Student: What is the starting design, and how does it sit?

Tutor: It is a nanobody against a tail assembly chaperone from Amycolatopsis. Every structure and binding effect here is computed, not measured.

Student: I have the target as: MTNTYSLDSLKADLDKEFAPLKLEVAGEELVLRNLMRVGEKDREAVLGALKAVEALNIDEENTSPEDISVLARHIETILVIVTANGKGQKLADAVNGDVALSMRIVELWVEATQPGEAENSPA

The nanobody, numbered sequentially along its chain, is: EVQLVESGGGLVQPGGSLRLSCVGSGRLDSSYVLGWYRQAPGQEPEFLARIGPLGGTKYADSVKGRFTISRDLAKSTVYLQMDYLKPEDTAVYYCNAFNILTSRSAWGQGTQVTVSS

Computed backbone of the complex, before any changes:
């Protein structure tokens, strides 16, 4: 007897294993995908943006307006890439250059795409 | 995947402080969520703290205000500053590096912390 699967049920299982962040924007639910559900080229772009933010070395003592602008653009790039169904620009428009909001969304996205605290344990 | 080594554990009196370090064999860059867990004998492992790619932190309620997680990415090191230690903090402490690109974790071997008068 062969096992039979549907593509939809496999996708549903993967959404549990590699959870996204779901975010309501202007009455529409946007889905920020787990990186395991994003293609290789897009994952590389996200990593590049994260590394660029790291290289800015922003802190309270050495932050400039130019560094904030560069930070904002890299964070926006991450949000646009990971948002499903071509809705990245809608999210970027709603954030509208608000750096604190964009960073908060990325922080929530990272939190949502990790295993739960009880599930992540040594050995 | 990176290999992790904890250090800085030891014996300390109640009310004392310790700073744990965890060094990665490779770069602990912005692709990692870095964290600390502990396990006392006969107990379930407990999440303590983590620091994300953009530097945002999260703490378990049991240690909030006493423990501080930090990192030095240039040294591939994550730290746990532990203040106002109590006998209940006695455990083996583990660092964790969760790779957001692969959804895989690396764990250290653990370092013993003993809080006793």
């Amino acid at each position: 007897m062969t096992n039979t699967y549907s593509l939809d049920s496999l996708k549903a299982d993967l959404d549990k294993e590699f959870a996204p962040l779901k975010l309501e924007v202007a009455g529409e639910e946007l889905v920020l995908r787990n990186l395991m559900r994003v293609g290789e080229k897009d994952r590389e772009a996200v990593l590049g943006a994260l590394k660029a933010v790291e290289a800015l070395n922003i802190d309270e003592e050495n932050t400039s307006p130019e560094d904030i602008s560069v930070l904002a653009r890299h964070i926006e790039t991450i949000l646009v890439i990971v948002t499903a169904n071509g809705k990245g620009q809608k999210l970027a428009d709603a954030v509208n250059g608000d750096v604190a909001l964009s960073m908060r969304i990325v922080e929530l996205w990272v939190e949502a795409t990790q295993p739960g605290e009880a599930e992540n344990s040594p050995a | 995947e990176v290999q992790l080594v904890e250090s800085g554990g030891g014996l300390v009196q109640p009310g004392g402080s310790l700073r744990l370090s965890c060094v990665g064999s490779g770069r602990l860059d912005s692709s990692y969520v870095l964290g600390w867990y502990r396990q006392a004998p006969g107990q379930e492992p407990e999440f303590l703290a983590r620091i994300g790619p953009l530097g945002g932190t999260k703490y378990a309620d049991s240690v909030k205000g006493r423990f501080t997680i930090s990192r030095d990415l240039a040294k591939s090191t994550v730290y746990l500053q532990m203040d106002y230690l109590k006998p209940e903090d006695t455990a083996v402490y583990y660092c964790n590096a969760f790779n957001i690109l692969t959804s895989r974790s690396a764990w250290g071997q653990g370092t013993q912390v003993t809080v006793s008068s």

Tutor: Its CDR1 and CDR2 lie against the target's helices, where binder Arg50 and Lys58 form salt bridges with target Glu111 and Glu117. CDR3 and the framework hold the target's tail, from Gln114 to Pro122.

Student: How does L54I+F98D fare? Binder Leu54, in CDR2, rests on target Ile75 and Val106, and Phe98, in CDR3, on target Gln114 and Pro115.

Tutor: Predicted affinity is about unchanged, so the starting design remains the incumbent, our best so far. Ile54 keeps those partners and adds target Val53 and Met103. Asp98 trades packing for a hydrogen bond to target Asn120.

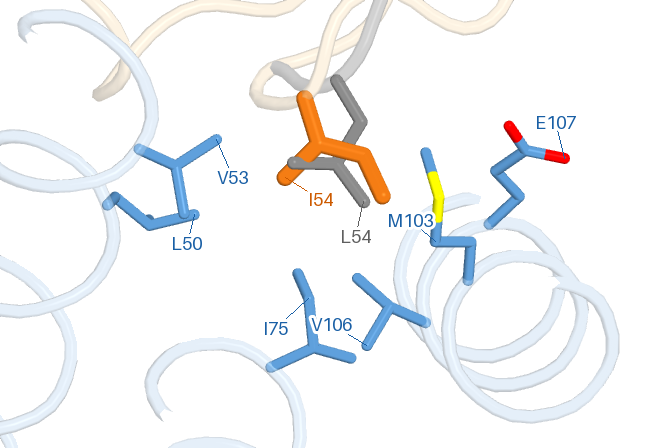
L54I beside target Val53, Ile75, Met103 and Val106, with the old side chain gray, the new orange and the target blue. Each close-up shows one of several predicted models, with close polar atoms joined by dashes; some don't hold up in repeat predictions, and the text doesn't count them.

Student: What about L54T, at that same site?

Tutor: Predicted affinity decreases. Thr54 only grazes the target, probably being too short and polar for this hydrophobic patch.

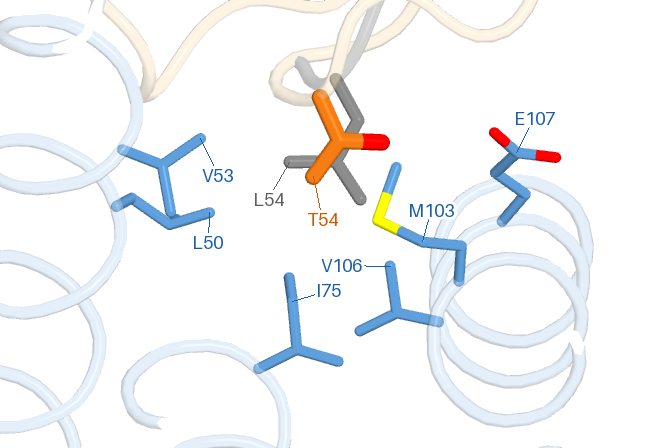
L54T with target Val53, Ile75 and Val106.

Student: And S30G+K58Y? Ser30, in CDR1, touches target Leu50 and hydrogen-bonds to target Glu54, while Lys58, in CDR2, has those salt bridges.

Tutor: This variant decreases predicted affinity. Both new residues make only faint contact, and binder Arg50 loses its bridge to target Glu117. Lost polar pairing at either site could be responsible.

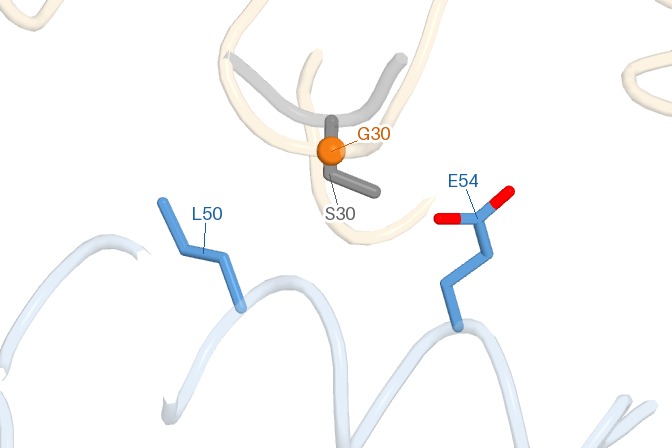
S30G with target Leu50 and Glu54.

Student: What does I100Y+S105H do in CDR3? Ile100 leans on target Leu35, and Ser105 hydrogen-bonds to target Asn120.

Tutor: Predicted affinity decreases sharply. His105 keeps the bond, but Tyr100 shifts to target Val110, and binder Phe47 and Lys58 lose target Glu117. The added bulk may displace the target's tail.

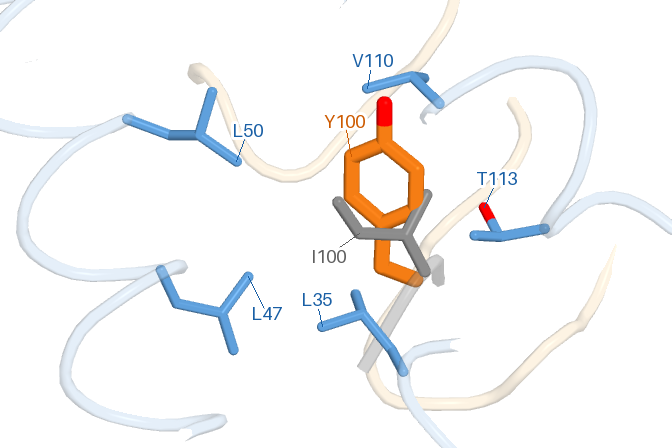
I100Y with target Leu35 and Val110.

Student: Suppose L54Y replaces the leucine against target Ile75 and Val106?

Tutor: There is a large decrease in predicted affinity, and no reliable bound arrangement emerges. The ring's size or its hydroxyl might fit poorly among nonpolar side chains.

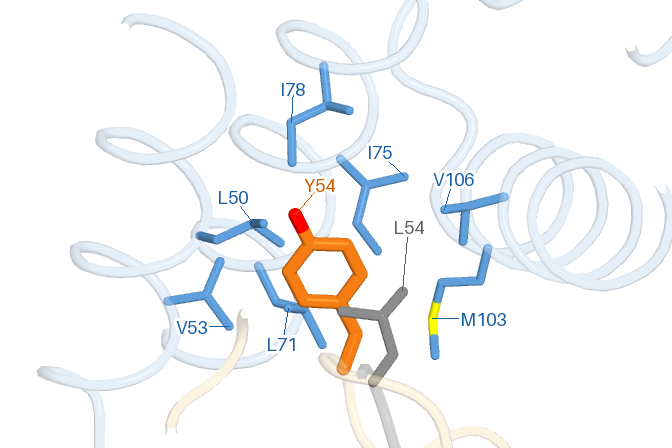
L54Y with target Leu71, Ile75, Ile78 and Val106.

Student: How about G56T+F98Y? Gly56, in CDR2, brushes target Glu107, and Phe98 covers target Gln114 and Pro115.

Tutor: Predicted affinity holds about level. Tyr98 keeps that packing and hydrogen-bonds to the backbone of target Thr113, while Thr56 stays peripheral. Neither is kept.

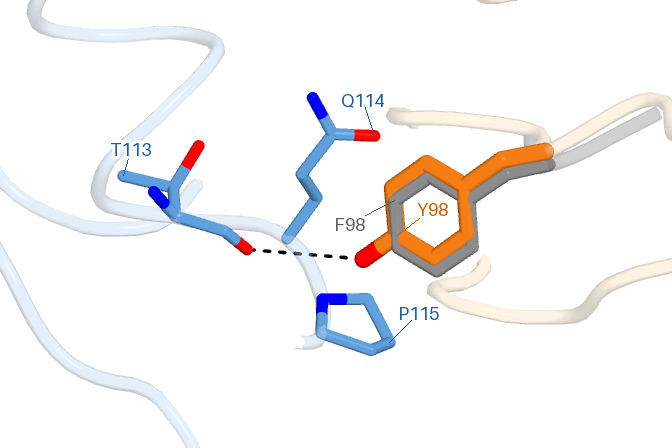
F98Y with target Thr113, Gln114 and Pro115.

Student: And S30T+L54D, changing the serine bonded to target Glu54 and the leucine on the hydrophobic patch?

Tutor: Predicted affinity decreases greatly, and the placement becomes uncertain. Burying aspartate's charge is the likely cost, though Thr30 may contribute.

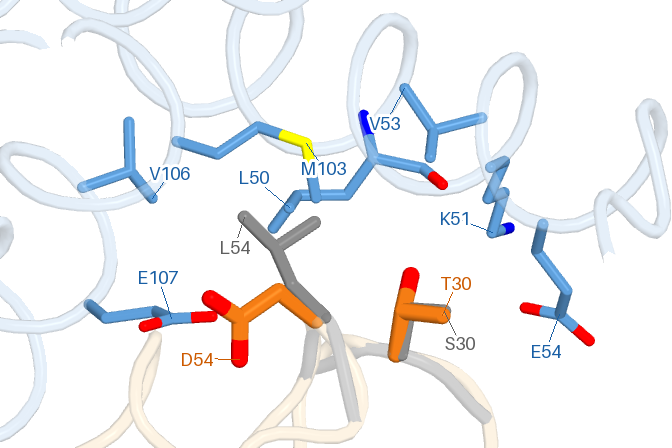
S30T+L54D laid onto the incumbent's pose, near target Leu50, Glu54 and Val106.

Student: What of D29E+S30H in CDR1? Asp29 skims target Lys51 and Glu54, next to Ser30's hydrogen bonds.

Tutor: Little changes in predicted affinity. Glu29 remains marginal, and His30 lies against target Leu50, Lys51 and Glu54, perhaps making up in packing for the lost bonds.

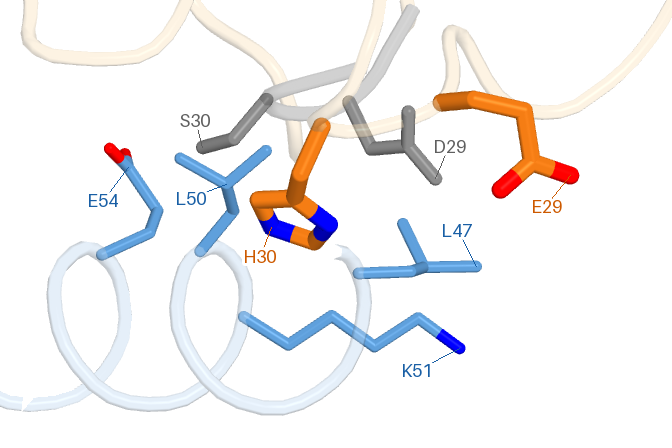
D29E+S30H with target Leu50, Lys51 and Glu54.

Student: Then S30H+R50E? Besides Ser30, it replaces the CDR2 arginine paired with target Glu111 and Glu117.

Tutor: A steep decrease in predicted affinity follows, with no dependable docking. His30 was tolerated in the previous variant, so the likely cause is binder Glu50 repelling the target's glutamates.

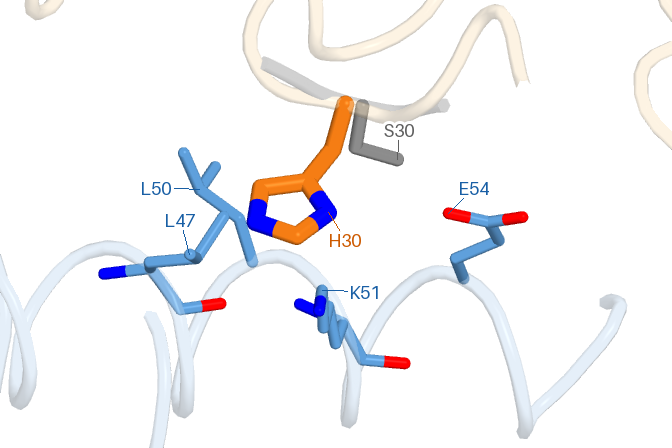
S30H laid onto the incumbent's pose, near target Leu50, Lys51 and Glu54.

Student: How does F98W+S103N do? In CDR3, Phe98 meets target Gln114 and Pro115, and Ser103 meets target Phe18.

Tutor: Predicted affinity increases, making this the incumbent. Trp98 extends the packing to target Thr113, and Asn103 contacts target Met36 instead. The broader ring plausibly covers the tail better, but the two replacements share the credit.

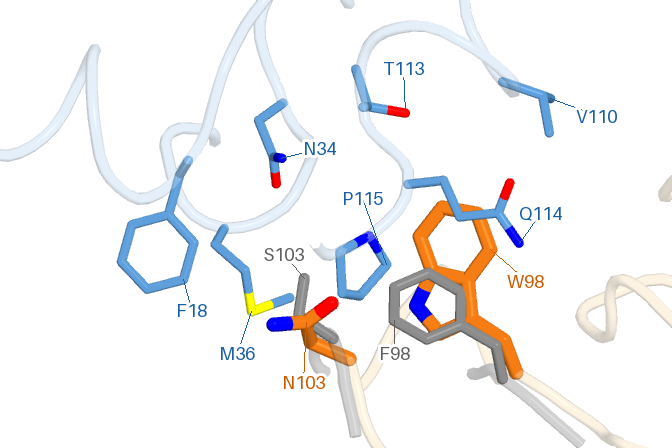
F98W+S103N with target Phe18, Met36, Thr113, Gln114 and Pro115.

Student: From there, I100V+T102S? Ile100 touches target Leu35, and its CDR3 neighbor Thr102 just reaches target Met36.

Tutor: Predicted affinity decreases. Both smaller residues keep the same partners, so the contacts do not explain it.

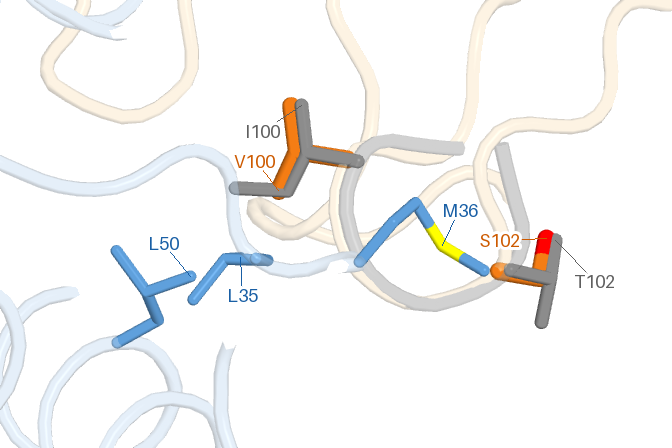
I100V+T102S with target Leu35 and Met36.

Student: What about S30F+L54Y? Ser30 now hydrogen-bonds to target Glu54 and the backbone of target Leu50, and Leu54 contacts target Val53, Ile75 and Val106.

Tutor: The decrease in predicted affinity is large, and no trustworthy complex forms. Tyr54 did similarly alone, so this says little about Phe30.

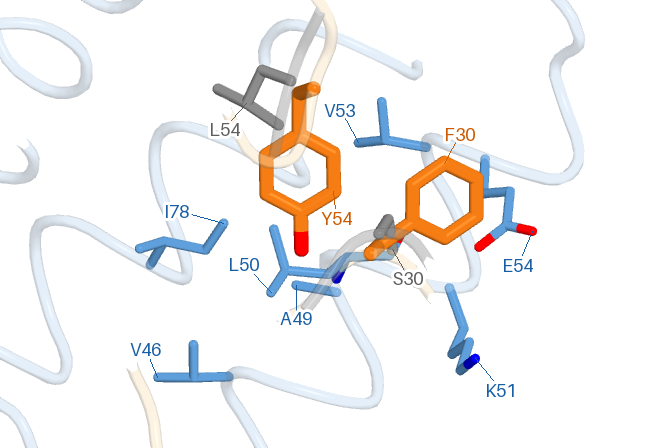
S30F+L54Y laid onto the incumbent's pose, near target Leu50, Val53, Glu54 and Ile78.

Student: And L54V+L101W, changing that same leucine and CDR3's Leu101, which rests on target Leu47?

Tutor: Predicted affinity decreases. Trp101 spreads across target Leu35, Arg43, Val46, Leu47 and Leu50, but Val54 lets go of target Val106, and binder Ser30 loses its backbone bonds. Valine may underfill the patch, or tryptophan may shift the binder.

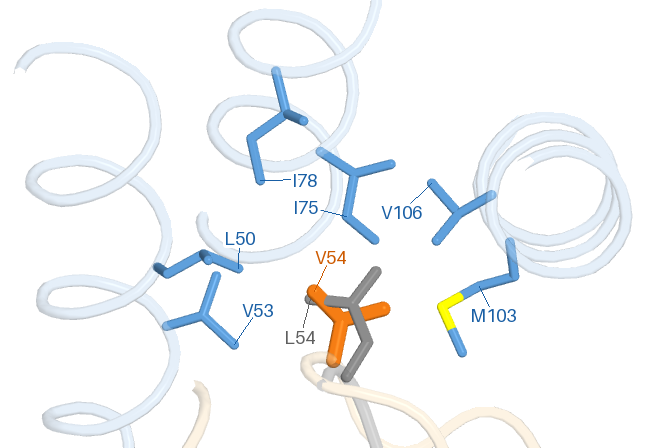
L54V with target Val53, Ile75, Met103 and Val106.

Student: What does S30N+L54F do at the serine by target Glu54 and the leucine on the patch?

Tutor: It increases predicted affinity and becomes the incumbent. Asn30 retains the backbone hydrogen bonds, Phe54 additionally reaches target Leu50, Ile78 and Val110, and framework Arg71 gains a salt bridge to target Asp59. The ring probably fills the patch better, though its effect is not isolated. That suggests tyrosine's problem was its hydroxyl.

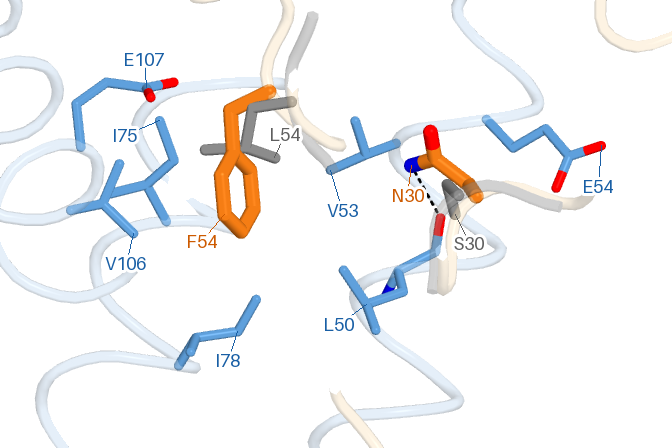
S30N+L54F with target Leu50, Glu54, Ile75, Ile78 and Val106.

Student: And G52S? This CDR2 glycine has no lasting contact with the target.

Tutor: Predicted affinity increases, and Ser52 is carried forward. It hydrogen-bonds to target Glu107, which apparently outweighs the loss of binder Arg50's salt bridge to target Glu111.

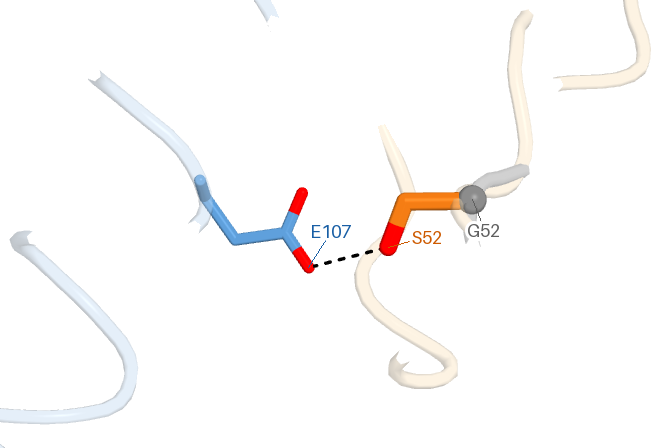
G52S with target Glu107.

Student: What about I100L, where isoleucine now touches target Leu35 and Leu50?

Tutor: Predicted affinity stays about the same, so Ile100 remains. Leu100 keeps target Leu35 and swaps Leu50 for Trp109, seemingly an even hydrophobic exchange.

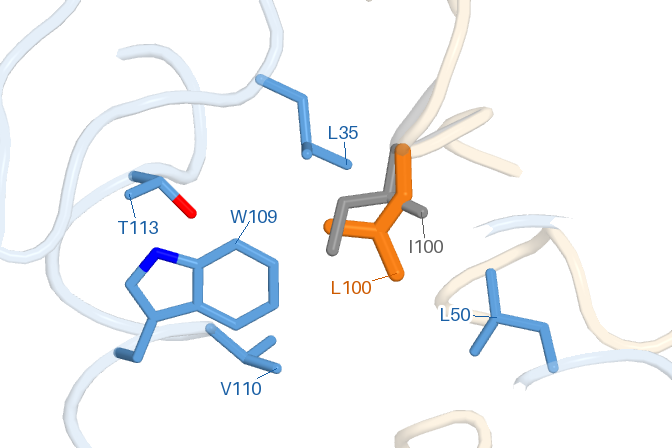
I100L with target Leu35, Leu50 and Trp109.

Student: And N30S+G56S? Asn30 bonds to target Leu50 and Glu54, and Gly56's backbone to target Glu107.

Tutor: Predicted affinity decreases substantially. Ser30 lacks the bond to target Glu54, and Ser56 bonds to target Glu107 while binder Ser52 no longer does. Serines 52 and 56 may compete, which could explain why Thr56 was tolerated earlier, but neither replacement is isolated.

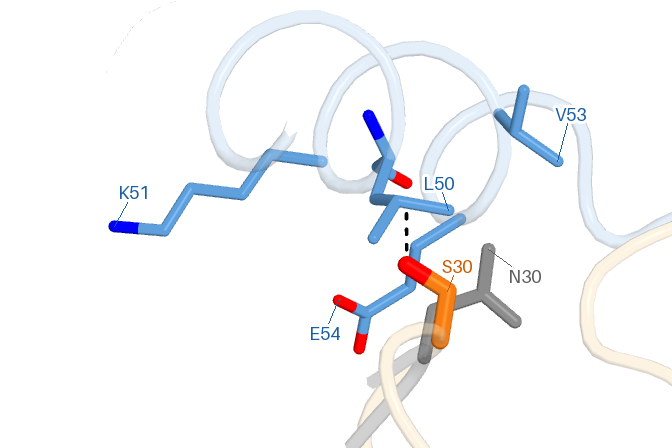
N30S with target Leu50 and Glu54.

Student: Which design is best overall?

Tutor: The incumbent, carrying S30N+G52S+L54F+F98W+S103N, with predicted affinity far above the starting design's. Its sequence is: EVQLVESGGGLVQPGGSLRLSCVGSGRLDNSYVLGWYRQAPGQEPEFLARISPFGGTKYADSVKGRFTISRDLAKSTVYLQMDYLKPEDTAVYYCNAWNILTNRSAWGQGTQVTVSS

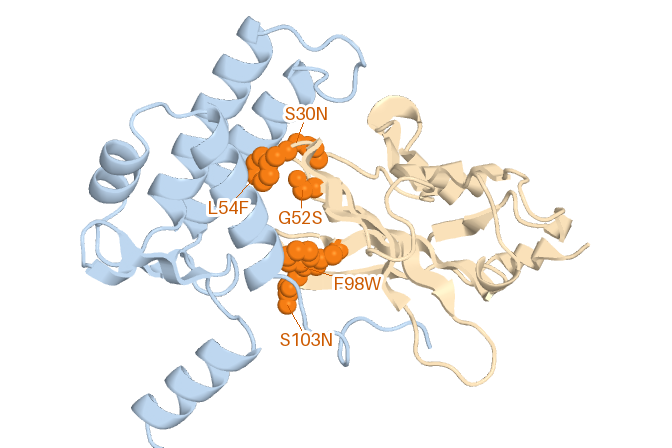
The final complex, target pale blue and binder pale orange, with side chains that differ from the start as orange spheres.

Student: So what does this target want from a binder?

Tutor: The predictions favor a large, fully nonpolar side chain at binder position 54, with phenylalanine in the best design filling the patch around target Ile75, Ile78 and Val106. They favor serine at 52 and glycine at 56 for bonding to target Glu107, with positive Arg50 and Lys58 facing the glutamates there.

The preferred design also has Asn30 bonding beside target Glu54, Trp98 over target Thr113 to Pro115, and framework Trp107 holding the tail's end. Isoleucine or leucine suits binder position 100, against target Leu35.

The predictions disfavor small, polar or charged residues at binder position 54, including tyrosine, and a negative charge at 50. Extra bulk at 100 or 101 also deserves caution, although that evidence comes only from paired replacements.